# Fitting a nanobody to a charged and greasy helical surface

How does a binder cover a surface where long, positively charged side chains stand beside small hydrophobic ones? Burying the hydrophobic groups is useful, but stripping water from a charge is costly unless a polar partner replaces it. This site on a helix-hairpin-helix domain-containing protein from Actinomycetota poses that problem.

Target sequence: MKKPKKSNQDLDISQAELDRYESLDREWREYGISAPARRALVDAKLYKVSDLRKISQSDLEDLHGMGKSAVARLKVLMNAKKIKFLP

Starting nanobody: QVQLVESGGGLVQAGGSLRLSCTASGRTSSILLMAWFRQAPGKEREFLATVDWSSGSTYYMDSVKGRFTISRDKGKNTVYLQMDSLKPEDTAVYYCTAALESYPDVLYWGQGTQVTVSS

Predicted starting complex, target first:
């Protein structure tokens, strides 16, 4: 099936970003993390629950697209895997 | 800020079923999600399942997927764990937890309810 052509300036950048997120956010999708929160995590170079050791809780909460429900689910997953935020 | 009280634990034969309940009281309007964990003697605490309070979206660990069902009744401030096809290795203390909007960095824990599955 042939995909529609798009303008090189607008649609290619947007489609390339969508493709990049999908290639990096698989673990987050498996845990049912919302799309805005997954984009925030990928933009912060966080791709799996164990990567949350690399960020403080306050910095995670300040990421654009990171809502309170997503933080709550991430904290349950972190508790389950015995992972702690940076101090 | 919330108090969580589990019930429904007990002794059951292998292959049987049991339904756990956990009722929240206090500042229940700020609940973001509820979850179930368990801990068998001499083992580390194990996460089982969670449900988002507003959306009802669930997630299950592979160890219980297909056998356990988490659900919630917002009107009763209650989360349930329906446990089917129980095995002796499901013997543990089962804990209810909640994450609140006002205190997202703290999980609230119930006191636990014992489930014992005999062979």

All structures here, and all gains, losses and ties, are computed estimates rather than measurements. Residues are numbered sequentially along each chain, without an antibody numbering scheme. Each variant is compared with the baseline, the best design so far, and every swap is in the binder, whose three variable loops are CDR1, CDR2 and CDR3.

## 1. Positions 32, 33 and 107

What follows from L to R at position 32 and L to E at 33, in CDR1, with L to Y at 107 in CDR3?

Result: A large predicted loss. In the baseline, L32 rests against target K68 and A72, L33 against A72, R73 and V76, and L107 against V76 and N79. The variant has no reliable docking arrangement. Adding charge and bulk over this partly hydrophobic patch may be costly, but no single swap can be blamed.

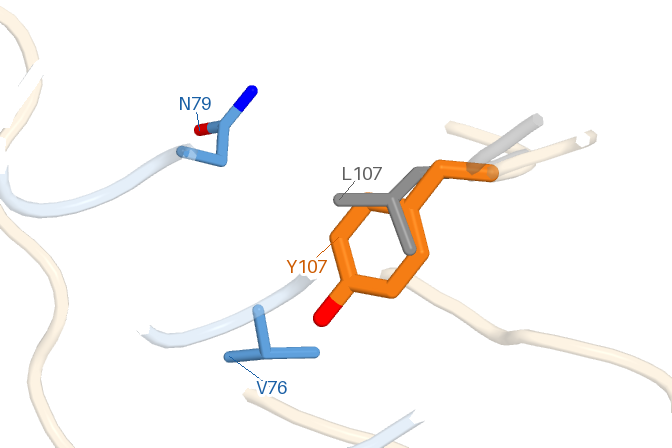
L to Y at position 107, overlaid on the earlier pose near target V76 and N79, with the old side chain gray, the new one orange and target residues blue. Throughout, dashed lines are the polar contacts of just the one model drawn; the text follows the consensus of the predictions, so the two can differ.

## 2. Position 101

How does E to L at position 101, in CDR3, fare?

Result: The swap is predicted to weaken binding. E101 both lies against target K68 and forms a salt bridge with it. Leucine keeps the packing but cannot pair with the charge, which suggests that the salt bridge matters.

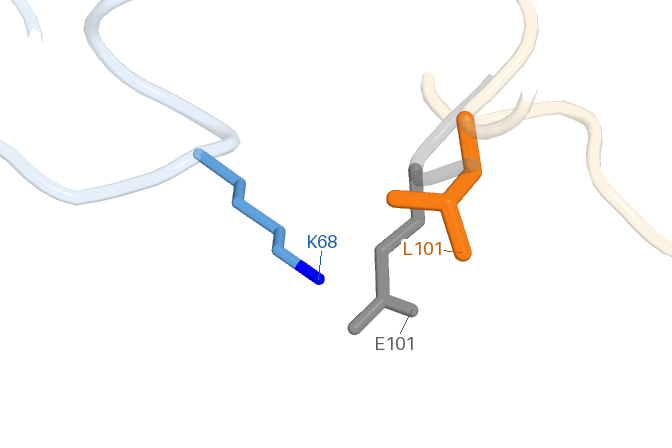
E to L at position 101, beside target K68.

## 3. Positions 32, 58 and 59

What about L to Y at position 32, with T to S at 58 and Y to H at 59 in CDR2?

Result: The variant underperforms badly in silico. Binder T58 only grazes target R73, whereas Y59 lies against E30 and Y31. A smaller, more polar ring at 59 or a bulkier residue at 32 could be responsible, but the model finds no dependable pose to inspect.

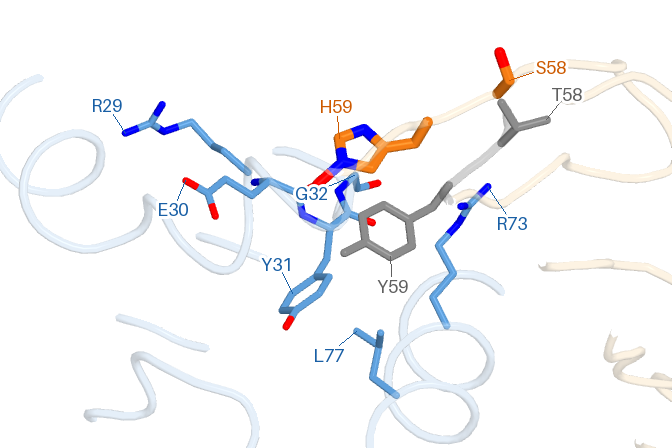
Y to H at position 59 and T to S at 58, near target E30, Y31 and R73.

## 4. Position 101

What does E to D at position 101 do?

Result: It is computed to be favorable, and D101 enters the baseline. Aspartate keeps both the packing and the salt bridge with target K68, so the contacts alone do not explain the gain. A shorter acid may give up less flexibility when it pairs with the lysine.

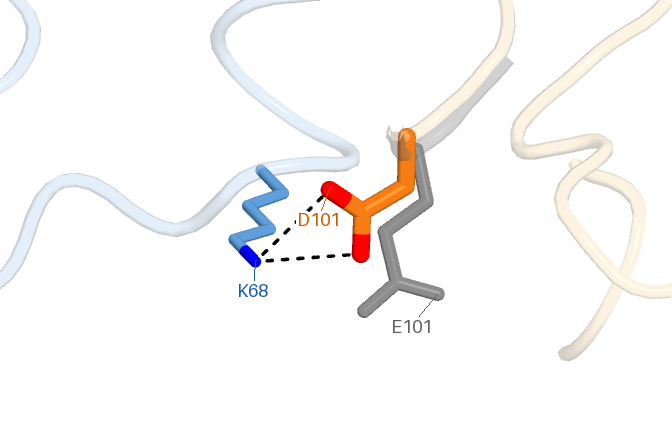
E to D at position 101, beside target K68.

## 5. Position 32

How does L to R at position 32 behave alone?

Result: It is predicted to be severely damaging. Leucine offers an uncharged surface to target K68 and A72, while arginine would bring a positive charge near that lysine. No credible pose emerges, so repulsion in this setting is only a possible explanation.

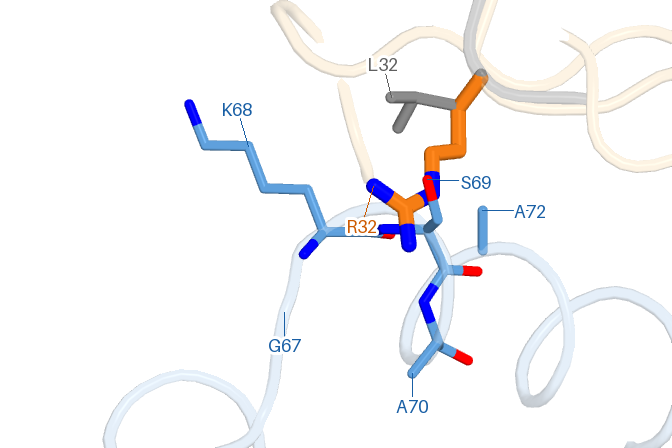
L to R at position 32, overlaid on the earlier pose near target K68, S69 and A72.

## 6. Positions 32, 33 and 106

What happens when L to R at position 32 joins L to I at 33 and, in CDR3, V to L at 106?

Result: The combination is computed to be highly unfavorable. R32 packs against target K68 and A72, placing like charges close together. I33 keeps only A72, and L106 finds no steady partner where valine brushed K75.

The binder's salt bridges from D52 to R73 and from D101 to K68 also disappear. A new hydrogen bond from D52 to S69 and added packing around target Y31 and G32 apparently do not compensate.

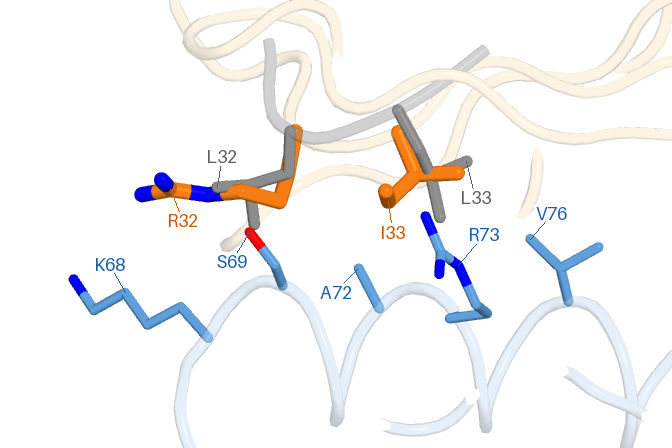
L to I at position 33 and L to R at 32, with target K68, S69, A72, R73 and V76.

## 7. Position 57

What is the effect of S to Y at position 57, in CDR2?

Result: Binding is predicted to weaken sharply. S57 makes a backbone hydrogen bond with target R73, which tyrosine hardly reaches. Binder Y59 and M61 gain contacts with target G32 and Y31, but L32 leaves K68 and L33 leaves V76. The large ring seems to displace the binder.

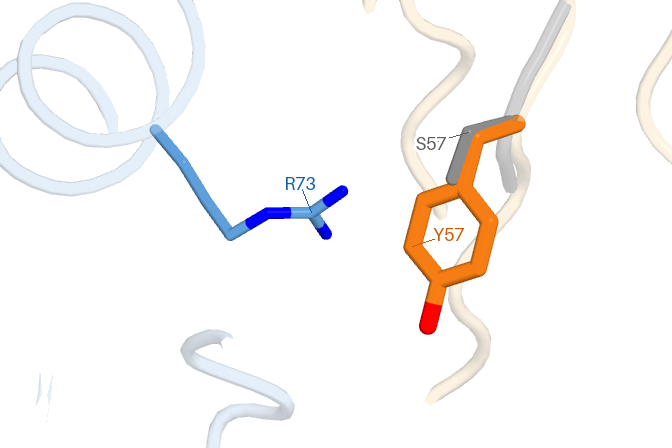
S to Y at position 57 near target R73, with the old binder overlaid on the new pose.

## 8. Positions 55, 103 and 106

What comes of S to G at position 55 in CDR2, with Y to S at 103 and V to G at 106 in CDR3?

Result: The set is predicted to be tolerated, with no clear change, and the baseline stands. Position 55 stays clear of the target, and 106 still only skims K75. S103 makes a backbone hydrogen bond with K75 that tyrosine lacked, but binder D105 loses its salt bridge with K75, its hydrogen bond to Q57 and its proximity to the like-charged E61. These effects may cancel.

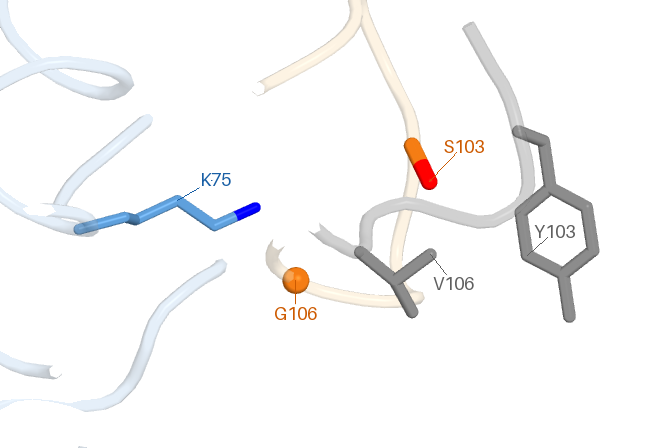
Y to S at position 103 and V to G at 106, near target K75.

## 9. Positions 59, 105 and 107

How do Y to L at position 59, D to E at 105 and L to K at 107 fare together?

Result: A predicted loss. L59 keeps target Y31 but lets go of E30. E105 lacks aspartate's bonds to Q57 and K75, and K107 gives up leucine's packing on V76 and N79. Binder V106 picks up V76, but contacts thin at all three swapped positions, so any of them may contribute.

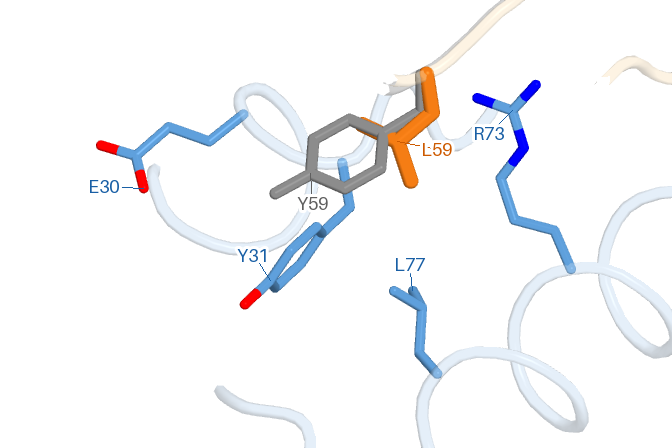
Y to L at position 59, with target E30, Y31, R73 and L77.

## 10. Positions 52, 59 and 106

What about D to Y at position 52 and Y to I at 59, in CDR2, with V to D at 106?

Result: The variant falls far below the baseline in silico. It removes the acid that pairs with target R73 and the ring that covers E30 and Y31, and adds a charge where valine brushed K75. With no trustworthy pose, these effects cannot be separated.

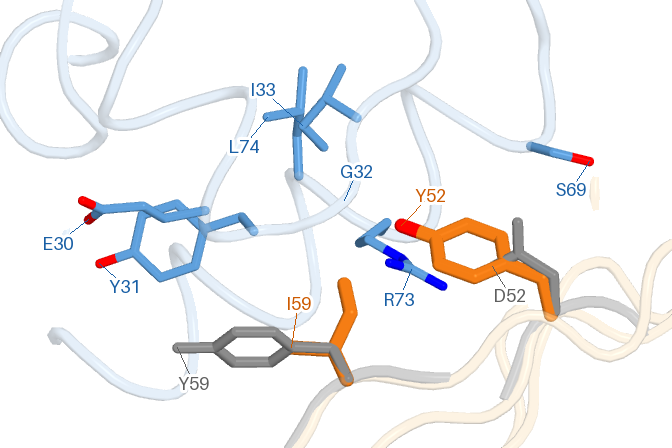
Y to I at position 59 and D to Y at 52, overlaid on the earlier pose near target E30, Y31, S69 and R73.

## 11. Positions 52, 57 and 58

How does CDR2 respond to D to H at position 52, S to N at 57 and T to R at 58?

Result: The swaps are predicted to be very damaging. All three original residues face target R73, through a salt bridge, a backbone hydrogen bond and a light touch, respectively. Removing an acid and adding a base beside an arginine is a plausible cause, though the variant's placement is uncertain.

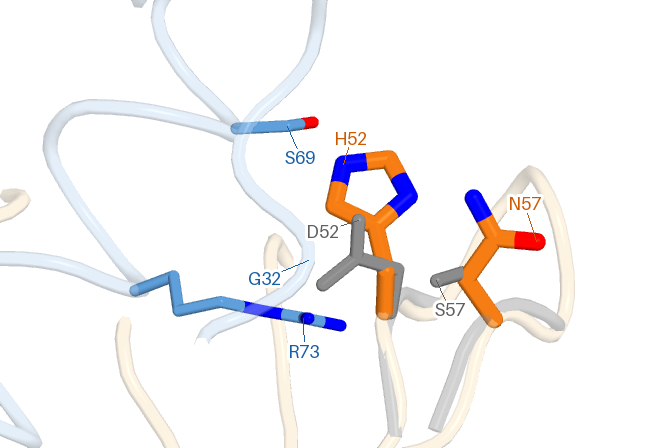
D to H at position 52 and S to N at 57, overlaid on the earlier pose near target G32, S69 and R73.

## 12. Position 33

What does L to I at position 33 do by itself?

Result: The computed effect is neutral, and L33 stays. Isoleucine keeps target A72 and R73 but misses V76. A hydrophobic side chain of the same size appears to serve about as well despite its different branching.

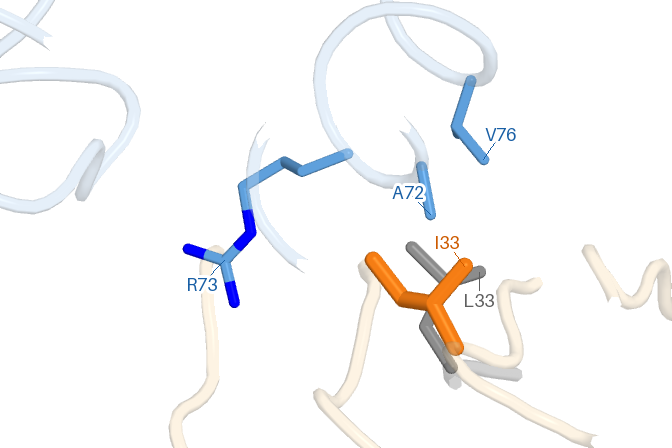
L to I at position 33, with target A72, R73 and V76.

## 13. Position 52

What is the outcome of D to Y at position 52 alone?

Result: A steep predicted loss. Tyrosine cannot replace aspartate's salt bridge with target R73, and its ring may crowd the helix. No convincing pose is found. This swap alone is enough to produce a loss like that of variant 10.

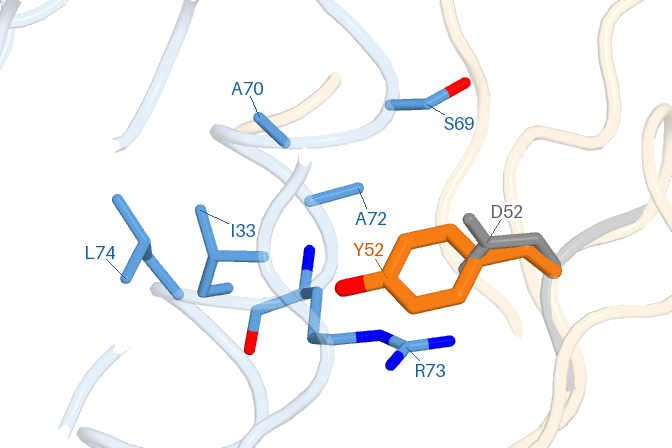
D to Y at position 52, overlaid on the earlier pose near target S69, A72 and R73.

## 14. Position 33

How does L to F at position 33 compare?

Result: It is computed to be strongly unfavorable. Leucine nestles against target A72, R73 and V76, whereas the phenylalanine variant cannot be placed with confidence. Since isoleucine is tolerated, the likely problem is the ring's size and rigidity.

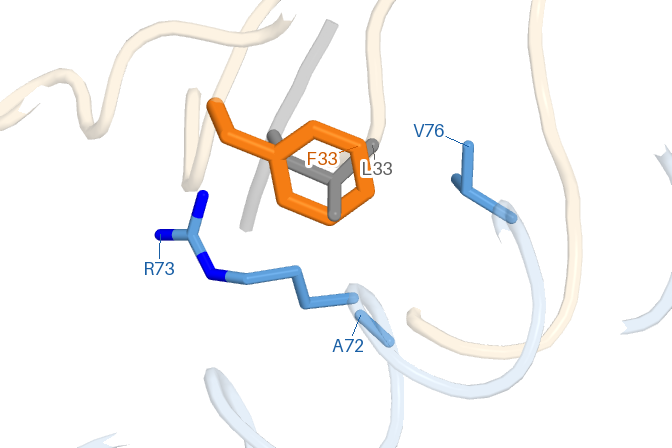
L to F at position 33, with target A72, R73 and V76.

## 15. Position 52

What follows from D to Q at position 52?

Result: This variant underperforms in silico, though less than the tyrosine version. Glutamine lies against target R73 and hydrogen-bonds to the backbone of S69, but the salt bridge is gone. A flexible, neutral polar group seems only a partial substitute for the small acid.

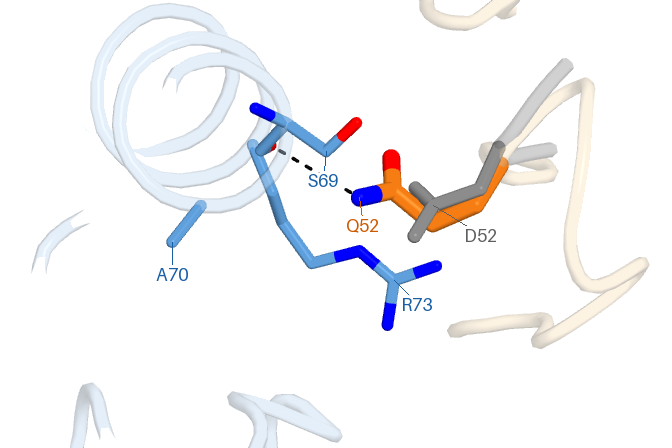
D to Q at position 52, with target S69, A70 and R73.

## 16. Positions 32, 101 and 103

What happens with L to Y at position 32, D to K at 101 and Y to N at 103?

Result: Predicted binding weakens greatly. Baseline L32 and D101 both touch target K68, while Y103 has no steady partner. Reversing the charge at 101 could turn attraction into repulsion, but there is no reliable pose, and Y32 also appears in the poorly performing variant 3.

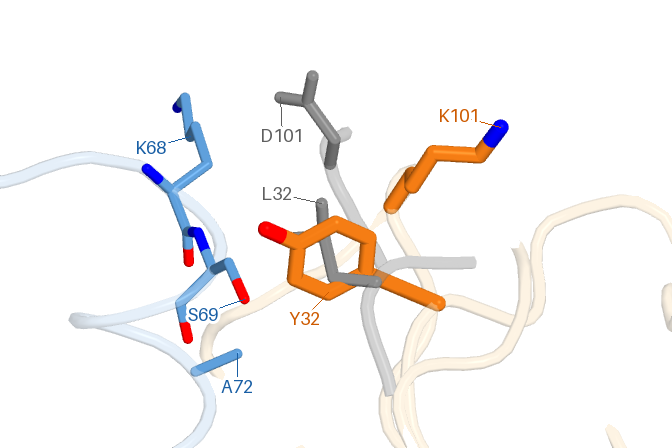
L to Y at position 32 and D to K at 101, near target K68, S69 and A72.

## 17. Position 52

How does D to H at position 52 fare alone?

Result: The swap is predicted to do heavy damage. Histidine offers target R73 no negative charge, and the pose becomes uncertain. Both rings tried here fare worse than glutamine, suggesting that shape matters along with charge.

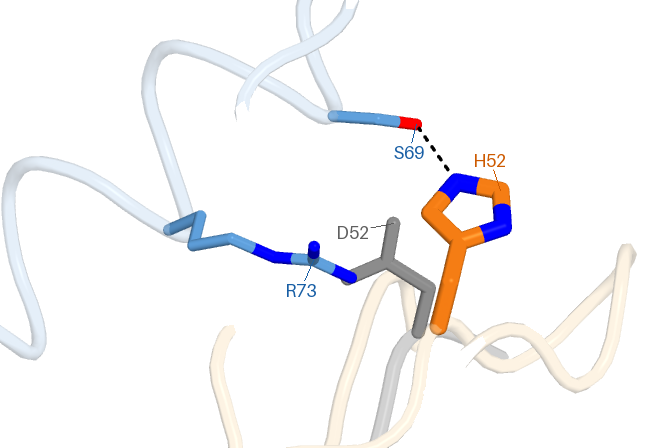
D to H at position 52, with target S69 and R73.

## 18. Positions 32, 106 and 107

What comes of L to R at position 32, V to L at 106 and L to A at 107?

Result: The variant outperforms in silico, and all three swaps are carried forward. The pose shifts. L106 now packs against target K75, M78, N79 and F85, where valine only brushed K75, and A107 retains V76 and N79. R32 covers K68, S69 and A72 despite the nearby like charge.

Elsewhere, binder D52 trades its salt bridge with R73 for a hydrogen bond to S69, F47 moves from V76 to Y31, Y59 gains G32, and D105 moves away from E61.

R32 and L106 also occur in variant 6, with I33 and L107, and there L106 finds no partner. The smaller A107 may let the binder settle so that L106 reaches the target, but that swap is never tested alone.

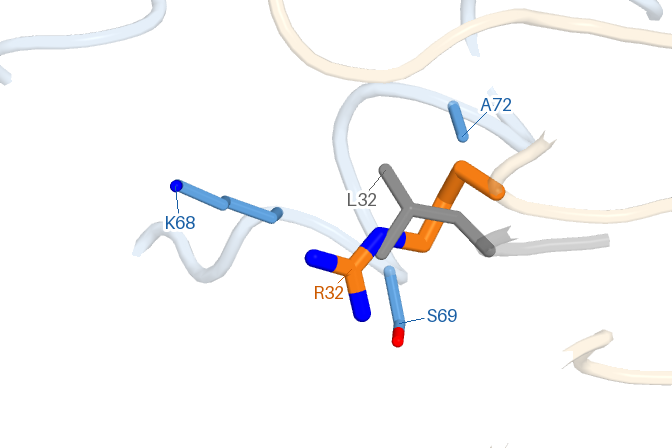
L to R at position 32, with target K68, S69 and A72.

## 19. Position 103

What does Y to S at position 103 do on this baseline?

Result: It is predicted to be advantageous, and S103 is kept. Tyrosine only grazes target Q57 and K75, whereas the serine makes backbone hydrogen bonds with both. Removing the ring may let the loop approach more closely. In variant 8, the same swap belongs to a neutral set on a different baseline.

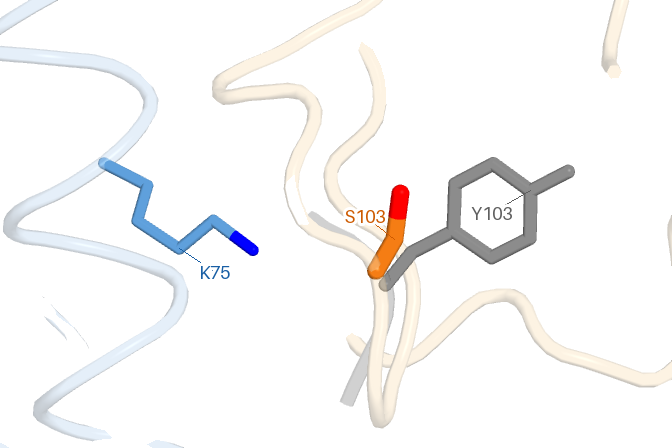
Y to S at position 103, near target K75.

## The resulting design

Variant 19 is the best design overall, with a confidently modelled interface and a large predicted gain over the start. It carries R32, D101, S103, L106 and A107.

Final sequence: QVQLVESGGGLVQAGGSLRLSCTASGRTSSIRLMAWFRQAPGKEREFLATVDWSSGSTYYMDSVKGRFTISRDKGKNTVYLQMDSLKPEDTAVYYCTAALDSSPDLAYWGQGTQVTVSS

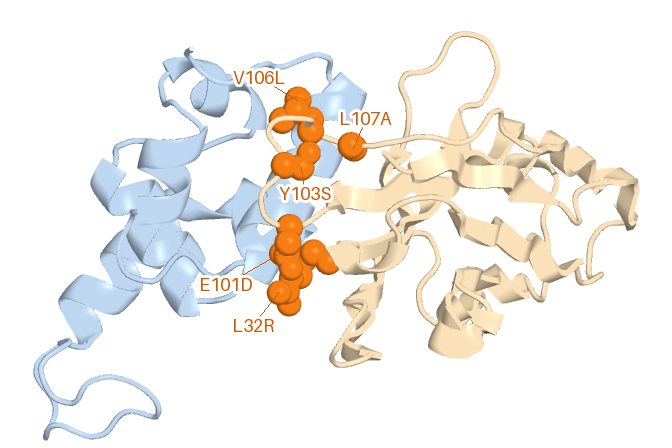
The final complex, with the target pale blue, the binder pale orange and the side chains that differ from the start as orange spheres.

## What does this target want from a binder?

The predictions favor close hydrophobic packing along the target helix from K68 to A80. Binder position 33 suits leucine or isoleucine against A72 and R73. In the final pose, L106 reaches M78 and F85, with a small A107 over V76 and N79. Framework F37, F47 and W109 extend the coverage, and Y59 lies across target E30, Y31 and G32.

Around that core, the predictions favor small polar residues: D52 near target S69 and R73, S57 in CDR2, and S103 with D105 for backbone hydrogen bonds to K75. Aspartate is preferred at 101, although its salt bridge with K68 is not among the final contacts.

The predictions argue against rings at 33, 52 and 57, and against removing the acids at 52 and 101 in the earlier pose. Arginine at 32 is favored only in company with L106 and A107, so it should not be borrowed on its own.